# Minibinder design against RaiA

The target was the ribosome-associated translation inhibitor RaiA from Candidatus Chromulinivorax destructor.

Target sequence: MIIALISYVLFNKGYFMHIKITYRAMDHSATIEKYVRAEVATFEQLFKREEGKPSVEVILQGHTKENHFTVEFVVKSGAYSASARVEGKDVFATIHDATHNITQQIIKQKGKMLDKEHHRPKMQ

Starting binder sequence: DEDAPLTRAEFREYKRRMLRIVRRNAIADGDDPDAAVREVSRFLDRRWREGKFTGIHLLLVRA

Here is the predicted structure of the unmutated complex.
């Protein structure tokens, strides 16, 4: 059984990521799922020109007695890798912060390649 | 600039693109798309008021 249809249905462009979303100690919410998948979809733009298929794992963990959440992203591709773990009281805000963190890491890695292409070493 | 705050017009573009995806996901899953969009829209507007959008978010939607 192949369970990659979520990525195919969402994009319908022949692009494809290995996406795994895990919920721990929290209720699954339809809206949380829609939002997480929307954020992950924007990640795909970061890897569109890379070789191989990137993978994204998202772990959402509830701490119901403490009324907070942990969101962990682990992203790997042929050229880049990044991980982030963020805690917060609002699951949407925590997802948003984790996405920002991951994106910053990937953008920084891409910036090193850009500097090399210009043949201009950075001054210290 | 990846750290520069978004303008209001830039945030509206980001929000429009994100909510379009949220709506499509809800429709594909057989869920109420208006409810999903409304809830995420309220969240995005709140984060805009908190100043939590920068050029990084714009890069994600313009690629």
């Amino acid at each position: 059984m192949i369970i990659a249809l979520i990525s195919y249905v969402l994009f319908n462009k022949g692009y494809f990521m290995h996406i795994k979303i895990t919920y721990r100690a929290m209720d699954h919410s339809a809206t949380i799922e829609k939002y997480v998948r929307a954020e992950v979809a924007t990640f795909e733009q970061l890897f569109k020109r890379e070789e191989g298929k990137p993978s994204v794992e998202v772990i959402l963990q509830g701490h119901t007695k403490e009324n907070h959440f942990t969101v962990e992203f682990v992203v790997k591709s042929g050229a880049y890798s990044a991980s982030a773990r963020v805690e917060g009281k609002d699951v949407f805000a925590t997802i948003h912060d984790a996405t920002h963190n991951i994106t910053q890491q990937i953008i920084k890695q891409k910036g090193k390649m850009l500097d090399k292409e210009h043949h201009r070493p950075k001054m210290q | 600039d990846e750290d520069a705050p978004l303008t209001r017009a830039e945030f509206r573009e980001y929000k429009r693109r994100m909510l379009r995806i949220v709506r499509r996901n809800a429709i594909a899953d057989g869920d109420d798309p208006d409810a999903a969009v409304r809830e995420v829209s309220r969240f995005l507007d709140r984060r805009w008021r908190e100043g939590k959008f920068t050029g990084i978010h714009l890069l994600l939607v313009r690629a």

All structures and effects on binding reported here came from computation rather than experiment.

## 1. Positions 31 and 60

Changing the binder's aspartate 31 to serine and leucine 60 to phenylalanine gave a variant that greatly underperformed the starting sequence in silico. In a binder loop, Ser31 offered the target's Lys34 a hydrogen bond in place of a salt bridge. In helix 3, Leu60 had rested against the target's Thr42, Leu46 and Thr103, whereas Phe60 reached only Thr42. The lost charge or a poorly fitting ring could have been responsible, and neither change was kept.

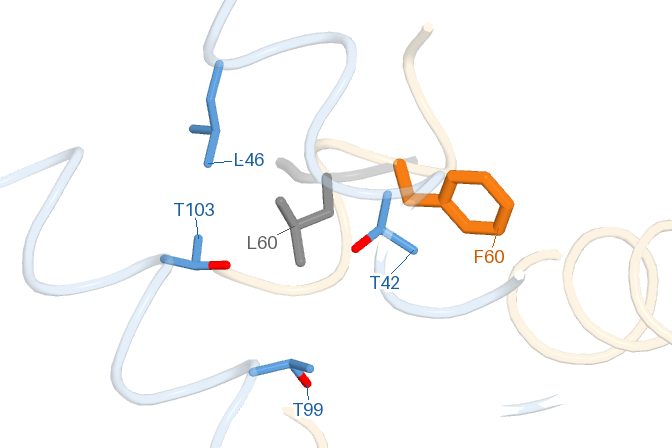
Leucine 60 to phenylalanine, with the old side chain in gray, the new one in orange, and target residues including Thr42, Leu46 and Thr103 in blue. Dashes in these pictures mark polar contacts in a single prediction; a bond that most other predictions lack is treated as absent in the text.

## 2. Position 56

Isoleucine 56 to leucine, in helix 3, outperformed the parent sequence in silico. Ile56 had lain against the target's His100, Thr103 and Gln104. Leu56 retained only Thr103, while the binder's His57 gained a hydrogen bond to the target's His100. Leucine branches farther from the backbone and generally suits helices better, which may have helped this segment settle. The variant became the parent sequence.

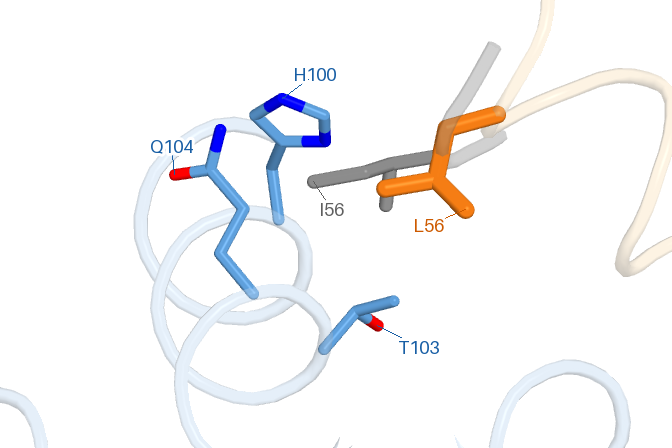
Isoleucine 56 to leucine, beside the target's His100, Thr103 and Gln104.

## 3. Positions 2 and 57

With glutamate 2 changed to leucine and histidine 57 to asparagine, the binder outperformed its parent in silico. Position 2 had no stable target contact in either form. In helix 3, His57 had hydrogen-bonded to the target's His96 and His100, while the smaller Asn57 merely grazed His96. These contacts did not explain the gain. Both changes were carried forward.

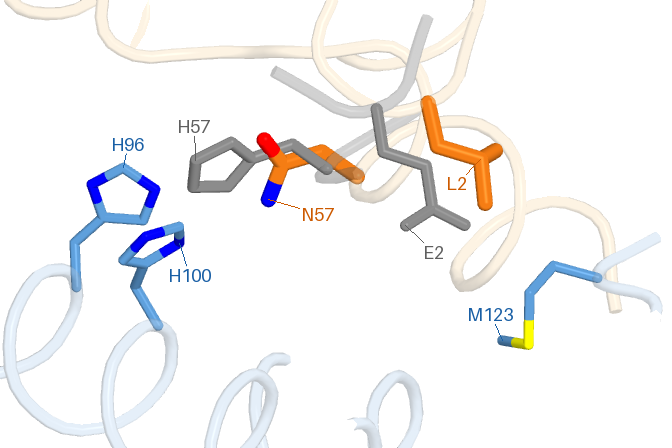
Histidine 57 to asparagine and glutamate 2 to leucine, with the target's His96, His100 and Met123.

## 4. Position 31

Aspartate 31 to glutamate underperformed in silico and was dropped. The longer side chain still touched the target's Ala30 but lost both its packing and its salt bridge with the target's Lys34. Since the charge was unchanged, aspartate's shorter reach probably mattered in this loop.

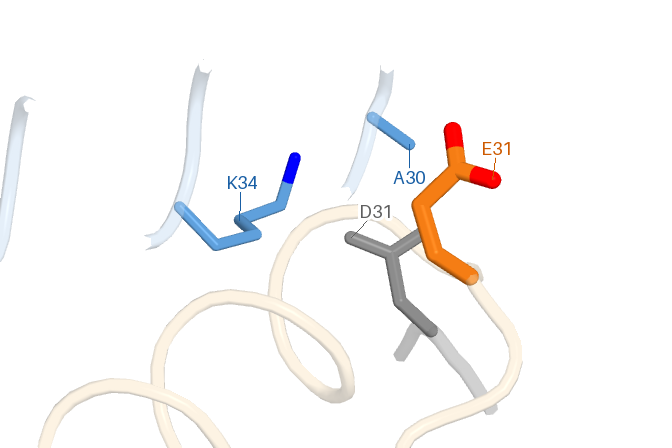
Aspartate 31 to glutamate, near the target's Ala30 and Lys34.

## 5. Positions 25 and 36

The variant combining asparagine 25 to leucine with alanine 36 to isoleucine outperformed the parent sequence in silico. In helix 1, Asn25 had touched the target's Lys34 and hydrogen-bonded to its Tyr15, whereas Leu25 lay against the target's Tyr15, Arg37 and Ala38. In helix 2, Ala36 had scarcely reached the target's Thr31, but Ile36 covered Ala30, Thr31 and Lys34. The binder's Asp29 also regained a salt bridge to the target's Arg37.

Lysine and arginine have hydrocarbon stems that nonpolar side chains can rest on, so greater burial was a plausible explanation, though neither change was tested alone. Both entered the parent sequence.

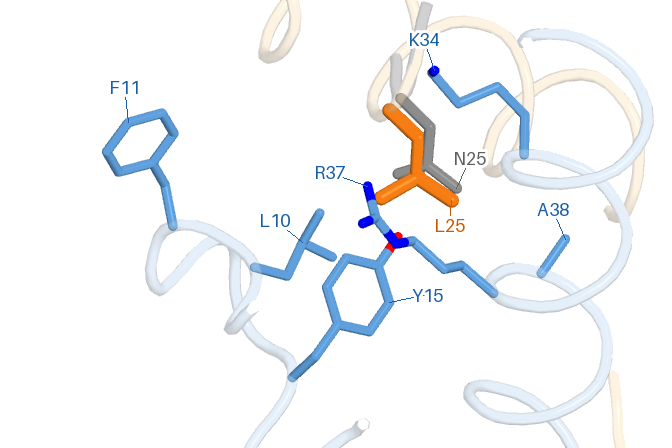
Asparagine 25 to leucine, among target residues including Tyr15, Lys34, Arg37 and Ala38.

## 6. Positions 29 and 63

Aspartate 29 to phenylalanine, together with alanine 63 to isoleucine, underperformed by a wide margin in silico. Asp29, in helix 1, had formed salt bridges with the target's Lys34 and Arg37, despite lying near its like-charged Glu33. Phe29 leaned on both basic residues but could not pair with their charges. Terminal residue 63 touched the target's Gln45 before and after. The lost salt bridges seemed the likelier cause, and both changes were discarded.

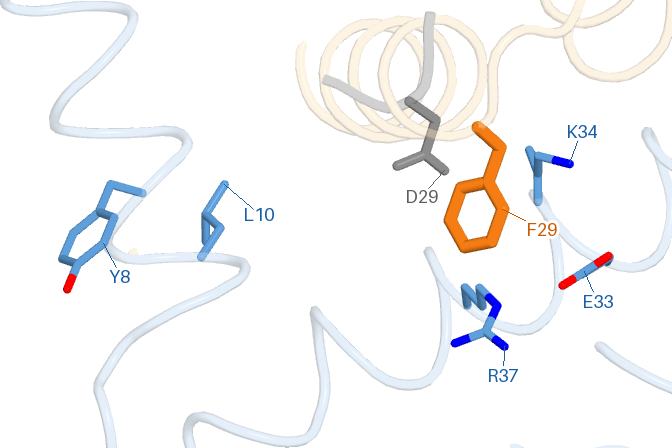
Aspartate 29 to phenylalanine, with the target's Glu33, Lys34 and Arg37.

## 7. Positions 22 and 36

Changing valine 22 to alanine and isoleucine 36 to glutamate made the binder underperform severely in silico. Val22, in helix 1, had only brushed the target's Lys34 and Ala38, while Ile36 had covered its Ala30, Thr31 and Lys34. The variant could not be placed reliably on the target, so its contacts were unknown. A charge at a nonpolar contact, or lost support within the binder, may have been the cause. The parent sequence was retained.

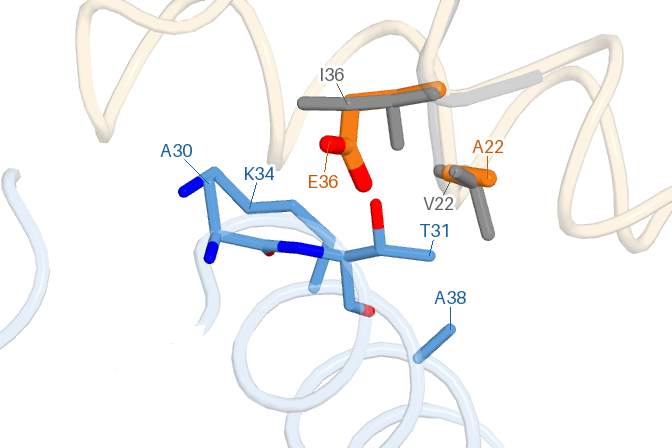
Isoleucine 36 to glutamate and valine 22 to alanine, overlaid on the parent's pose beside the target's Ala30, Thr31, Lys34 and Ala38.

## 8. Position 61

On its own, valine 61 to arginine greatly underperformed in silico and was not kept. Val61, in helix 3, had sat against the target's Thr42, but Arg61 found no lasting partner. The binder's Leu25 and Ala63 also lost touch with the target's Ala38 and Gln45, respectively. A long, charged side chain apparently suited this spot less than a compact, nonpolar one.

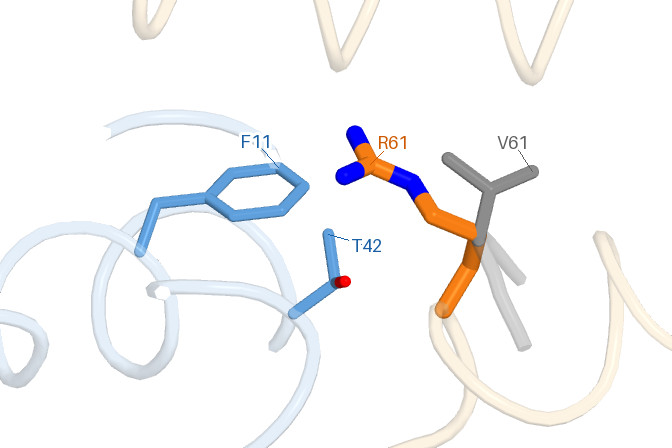
Valine 61 to arginine, near the target's Phe11 and Thr42.

## 9. Positions 44 and 56

Leucine 44 to asparagine was paired with leucine 56 to isoleucine, and in silico the variant markedly underperformed. Position 44, in helix 2, only skimmed the target's Tyr35 either way. Leu56 by then touched the target's Thr103 and Ile107, and Ile56 added Gln104, while the binder's Val61 left the target's Thr42. The result agreed with the earlier preference for leucine at 56, but polar Asn44 might also have weakened the binder's fold. Neither change was adopted.

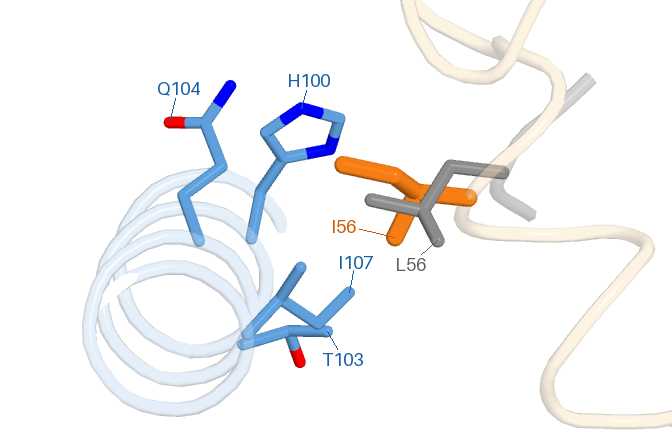
Leucine 56 to isoleucine, with the target's His100, Thr103, Gln104 and Ile107.

## 10. Position 21

Isoleucine 21 to valine roughly matched the parent sequence in silico. Both side chains reached from helix 1 to the target's Ala38, suggesting that isoleucine's extra carbon added little. Ile21 stayed.

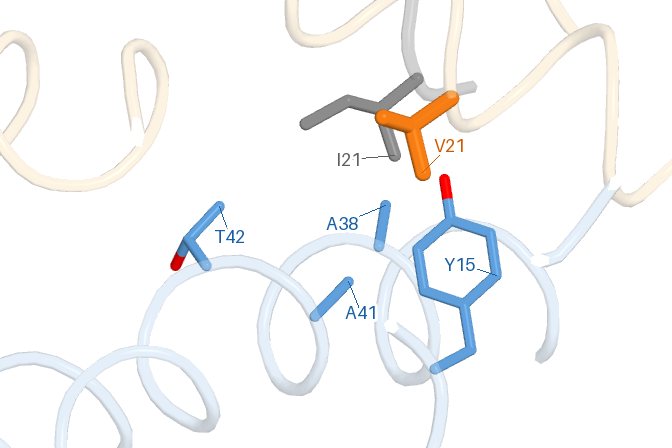
Isoleucine 21 to valine, beside the target's Tyr15, Ala38, Ala41 and Thr42.

## 11. Positions 24 and 56

The binder underperformed in silico when arginine 24 was changed to histidine and leucine 56 to lysine. His24, in helix 1, lost the faint contact that Arg24 had made with the target's Tyr15. Lys56 left the target's Thr103 and Ile107 for the more polar Gln104. Giving up that nonpolar packing was the more probable cost, although the changes were not separated. Both were dropped.

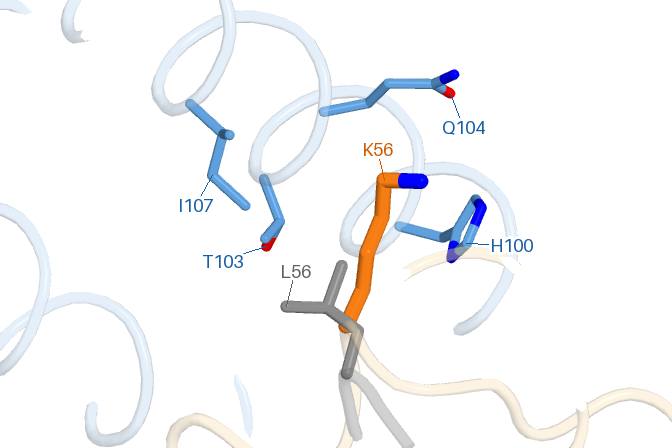
Leucine 56 to lysine, near the target's His100, Thr103, Gln104 and Ile107.

## 12. Positions 25 and 52

A variant carrying leucine 25 to isoleucine and lysine 52 to leucine substantially underperformed in silico. Ile25 kept the target's Arg37 and Ala38 but exchanged its Tyr15 for Lys34. Loop position 52 hardly touched the target's His96 in either form. Losing the aromatic partner may have hurt, as may placing leucine in the loop. The parent sequence was unchanged.

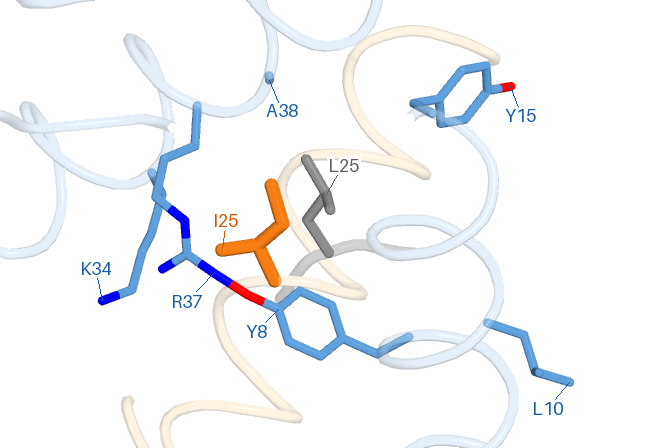
Leucine 25 to isoleucine, with the target's Tyr15, Lys34, Arg37 and Ala38.

## 13. Position 60

Leucine 60 to glutamine underperformed heavily in silico and was set aside. Gln60 hydrogen-bonded to the target's Thr42 and Thr103 but lost leucine's contact with the target's Leu46, and the binder's Val61 came away from Thr42. The new bonds probably failed to repay the lost hydrophobic packing. The earlier Phe60 had also missed Leu46.

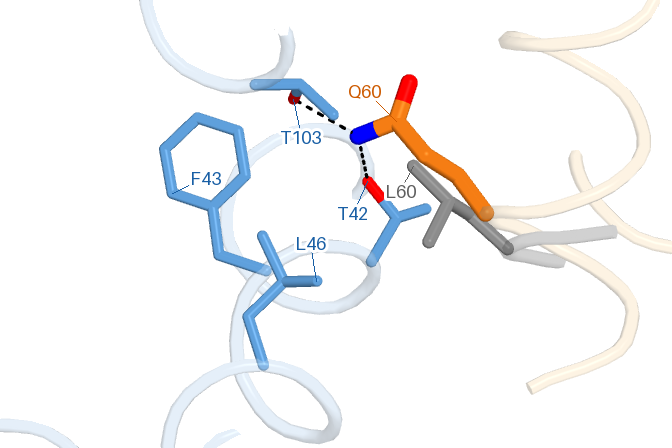
Leucine 60 to glutamine, among the target's Thr42, Phe43, Leu46 and Thr103.

## 14. Position 21

Changing isoleucine 21 to asparagine left performance in silico about level. The polar side chain only grazed the target's Ala38, so isoleucine's firmer contact there appeared dispensable. The change was not carried forward.

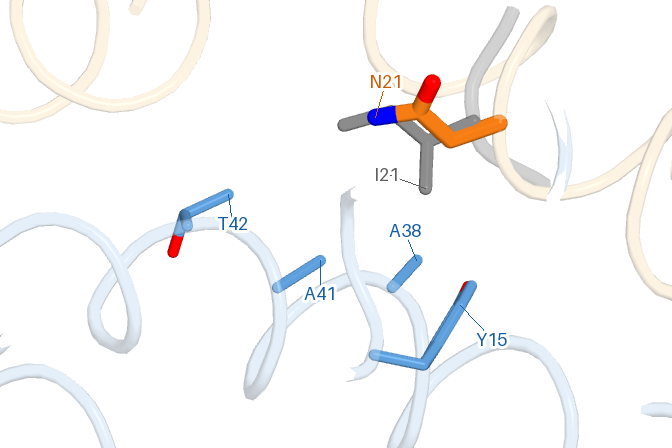
Isoleucine 21 to asparagine, near the target's Tyr15, Ala38, Ala41 and Thr42.

## 15. Positions 21 and 39

Isoleucine 21 to methionine plus glutamate 39 to valine performed on a par with the parent sequence in silico. Met21 lightly touched the target's Ala38, Ala41 and Thr42. In helix 2, Val39 gave up glutamate's hydrogen bond to the target's Thr31 but stayed against it and also reached the target's Phe92. The effects may have been small or may have cancelled, and neither change was kept.

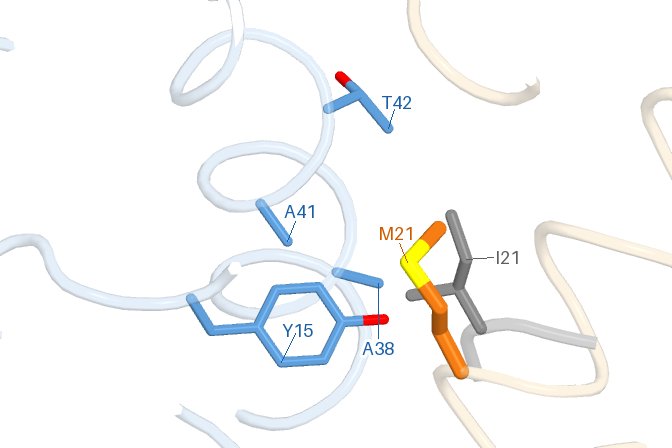
Isoleucine 21 to methionine, with the target's Tyr15, Ala38, Ala41 and Thr42.

## 16. Position 40

The variant with valine 40 changed to histidine greatly underperformed in silico. Val40, in helix 2, had rested on the target's Tyr35. His40 added contacts with the target's Thr31 and Lys34, including a hydrogen bond to the Thr31 backbone, while the binder's Ile36 lost the target's Ala30. The larger, polar ring may have crowded a closely fitted site. Val40 was retained.

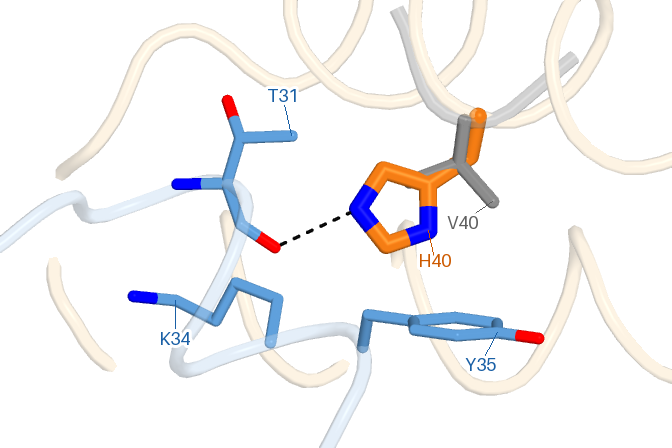
Valine 40 to histidine, beside the target's Thr31, Lys34 and Tyr35.

## Final design and target preferences

The best design was variant 5, which carried Leu2, Leu25, Ile36, Leu56 and Asn57. It far outperformed the starting sequence in silico, and its interface was predicted with confidence.

Final binder sequence: DLDAPLTRAEFREYKRRMLRIVRRLAIADGDDPDAIVREVSRFLDRRWREGKFTGLNLLLVRA

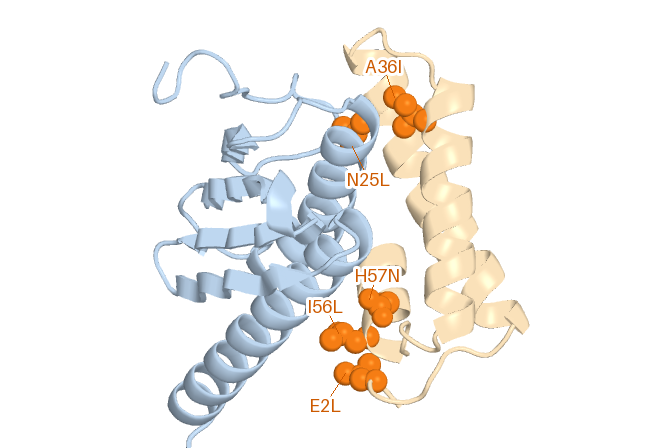
The final complex, with the target in pale blue, the binder in pale orange and side chains that differ from the start as orange spheres.

The predictions favored well-fitted aliphatic side chains along the target's helices. Single changes supported the binder's Val40 against the target's Tyr35, Leu56 against Thr103 and Ile107, Leu60 against Thr42 and Leu46, and Val61 against Thr42. The binder's Leu25 and Ile36, covering the target's Tyr15 and the stretch from Ala30 to Ala38, were supported as a pair.

The target's Lys34 and Arg37 appeared to prefer short acidic partners: the binder's Asp31 for Lys34 and, on less direct evidence, Asp29 for both. The binder's Phe43 lay against the target's Tyr35, Phe92 and Ala93, and the binder's Arg46 and Arg47 paired with the target's Asp90 and Asp97, but these positions were never varied. Binder position 21 tolerated every replacement tried.

The predictions argued against lengthening Asp31, removing the acidic groups facing Lys34, or putting bulky polar or charged side chains at binder positions 40, 60 and 61, even where they added hydrogen bonds.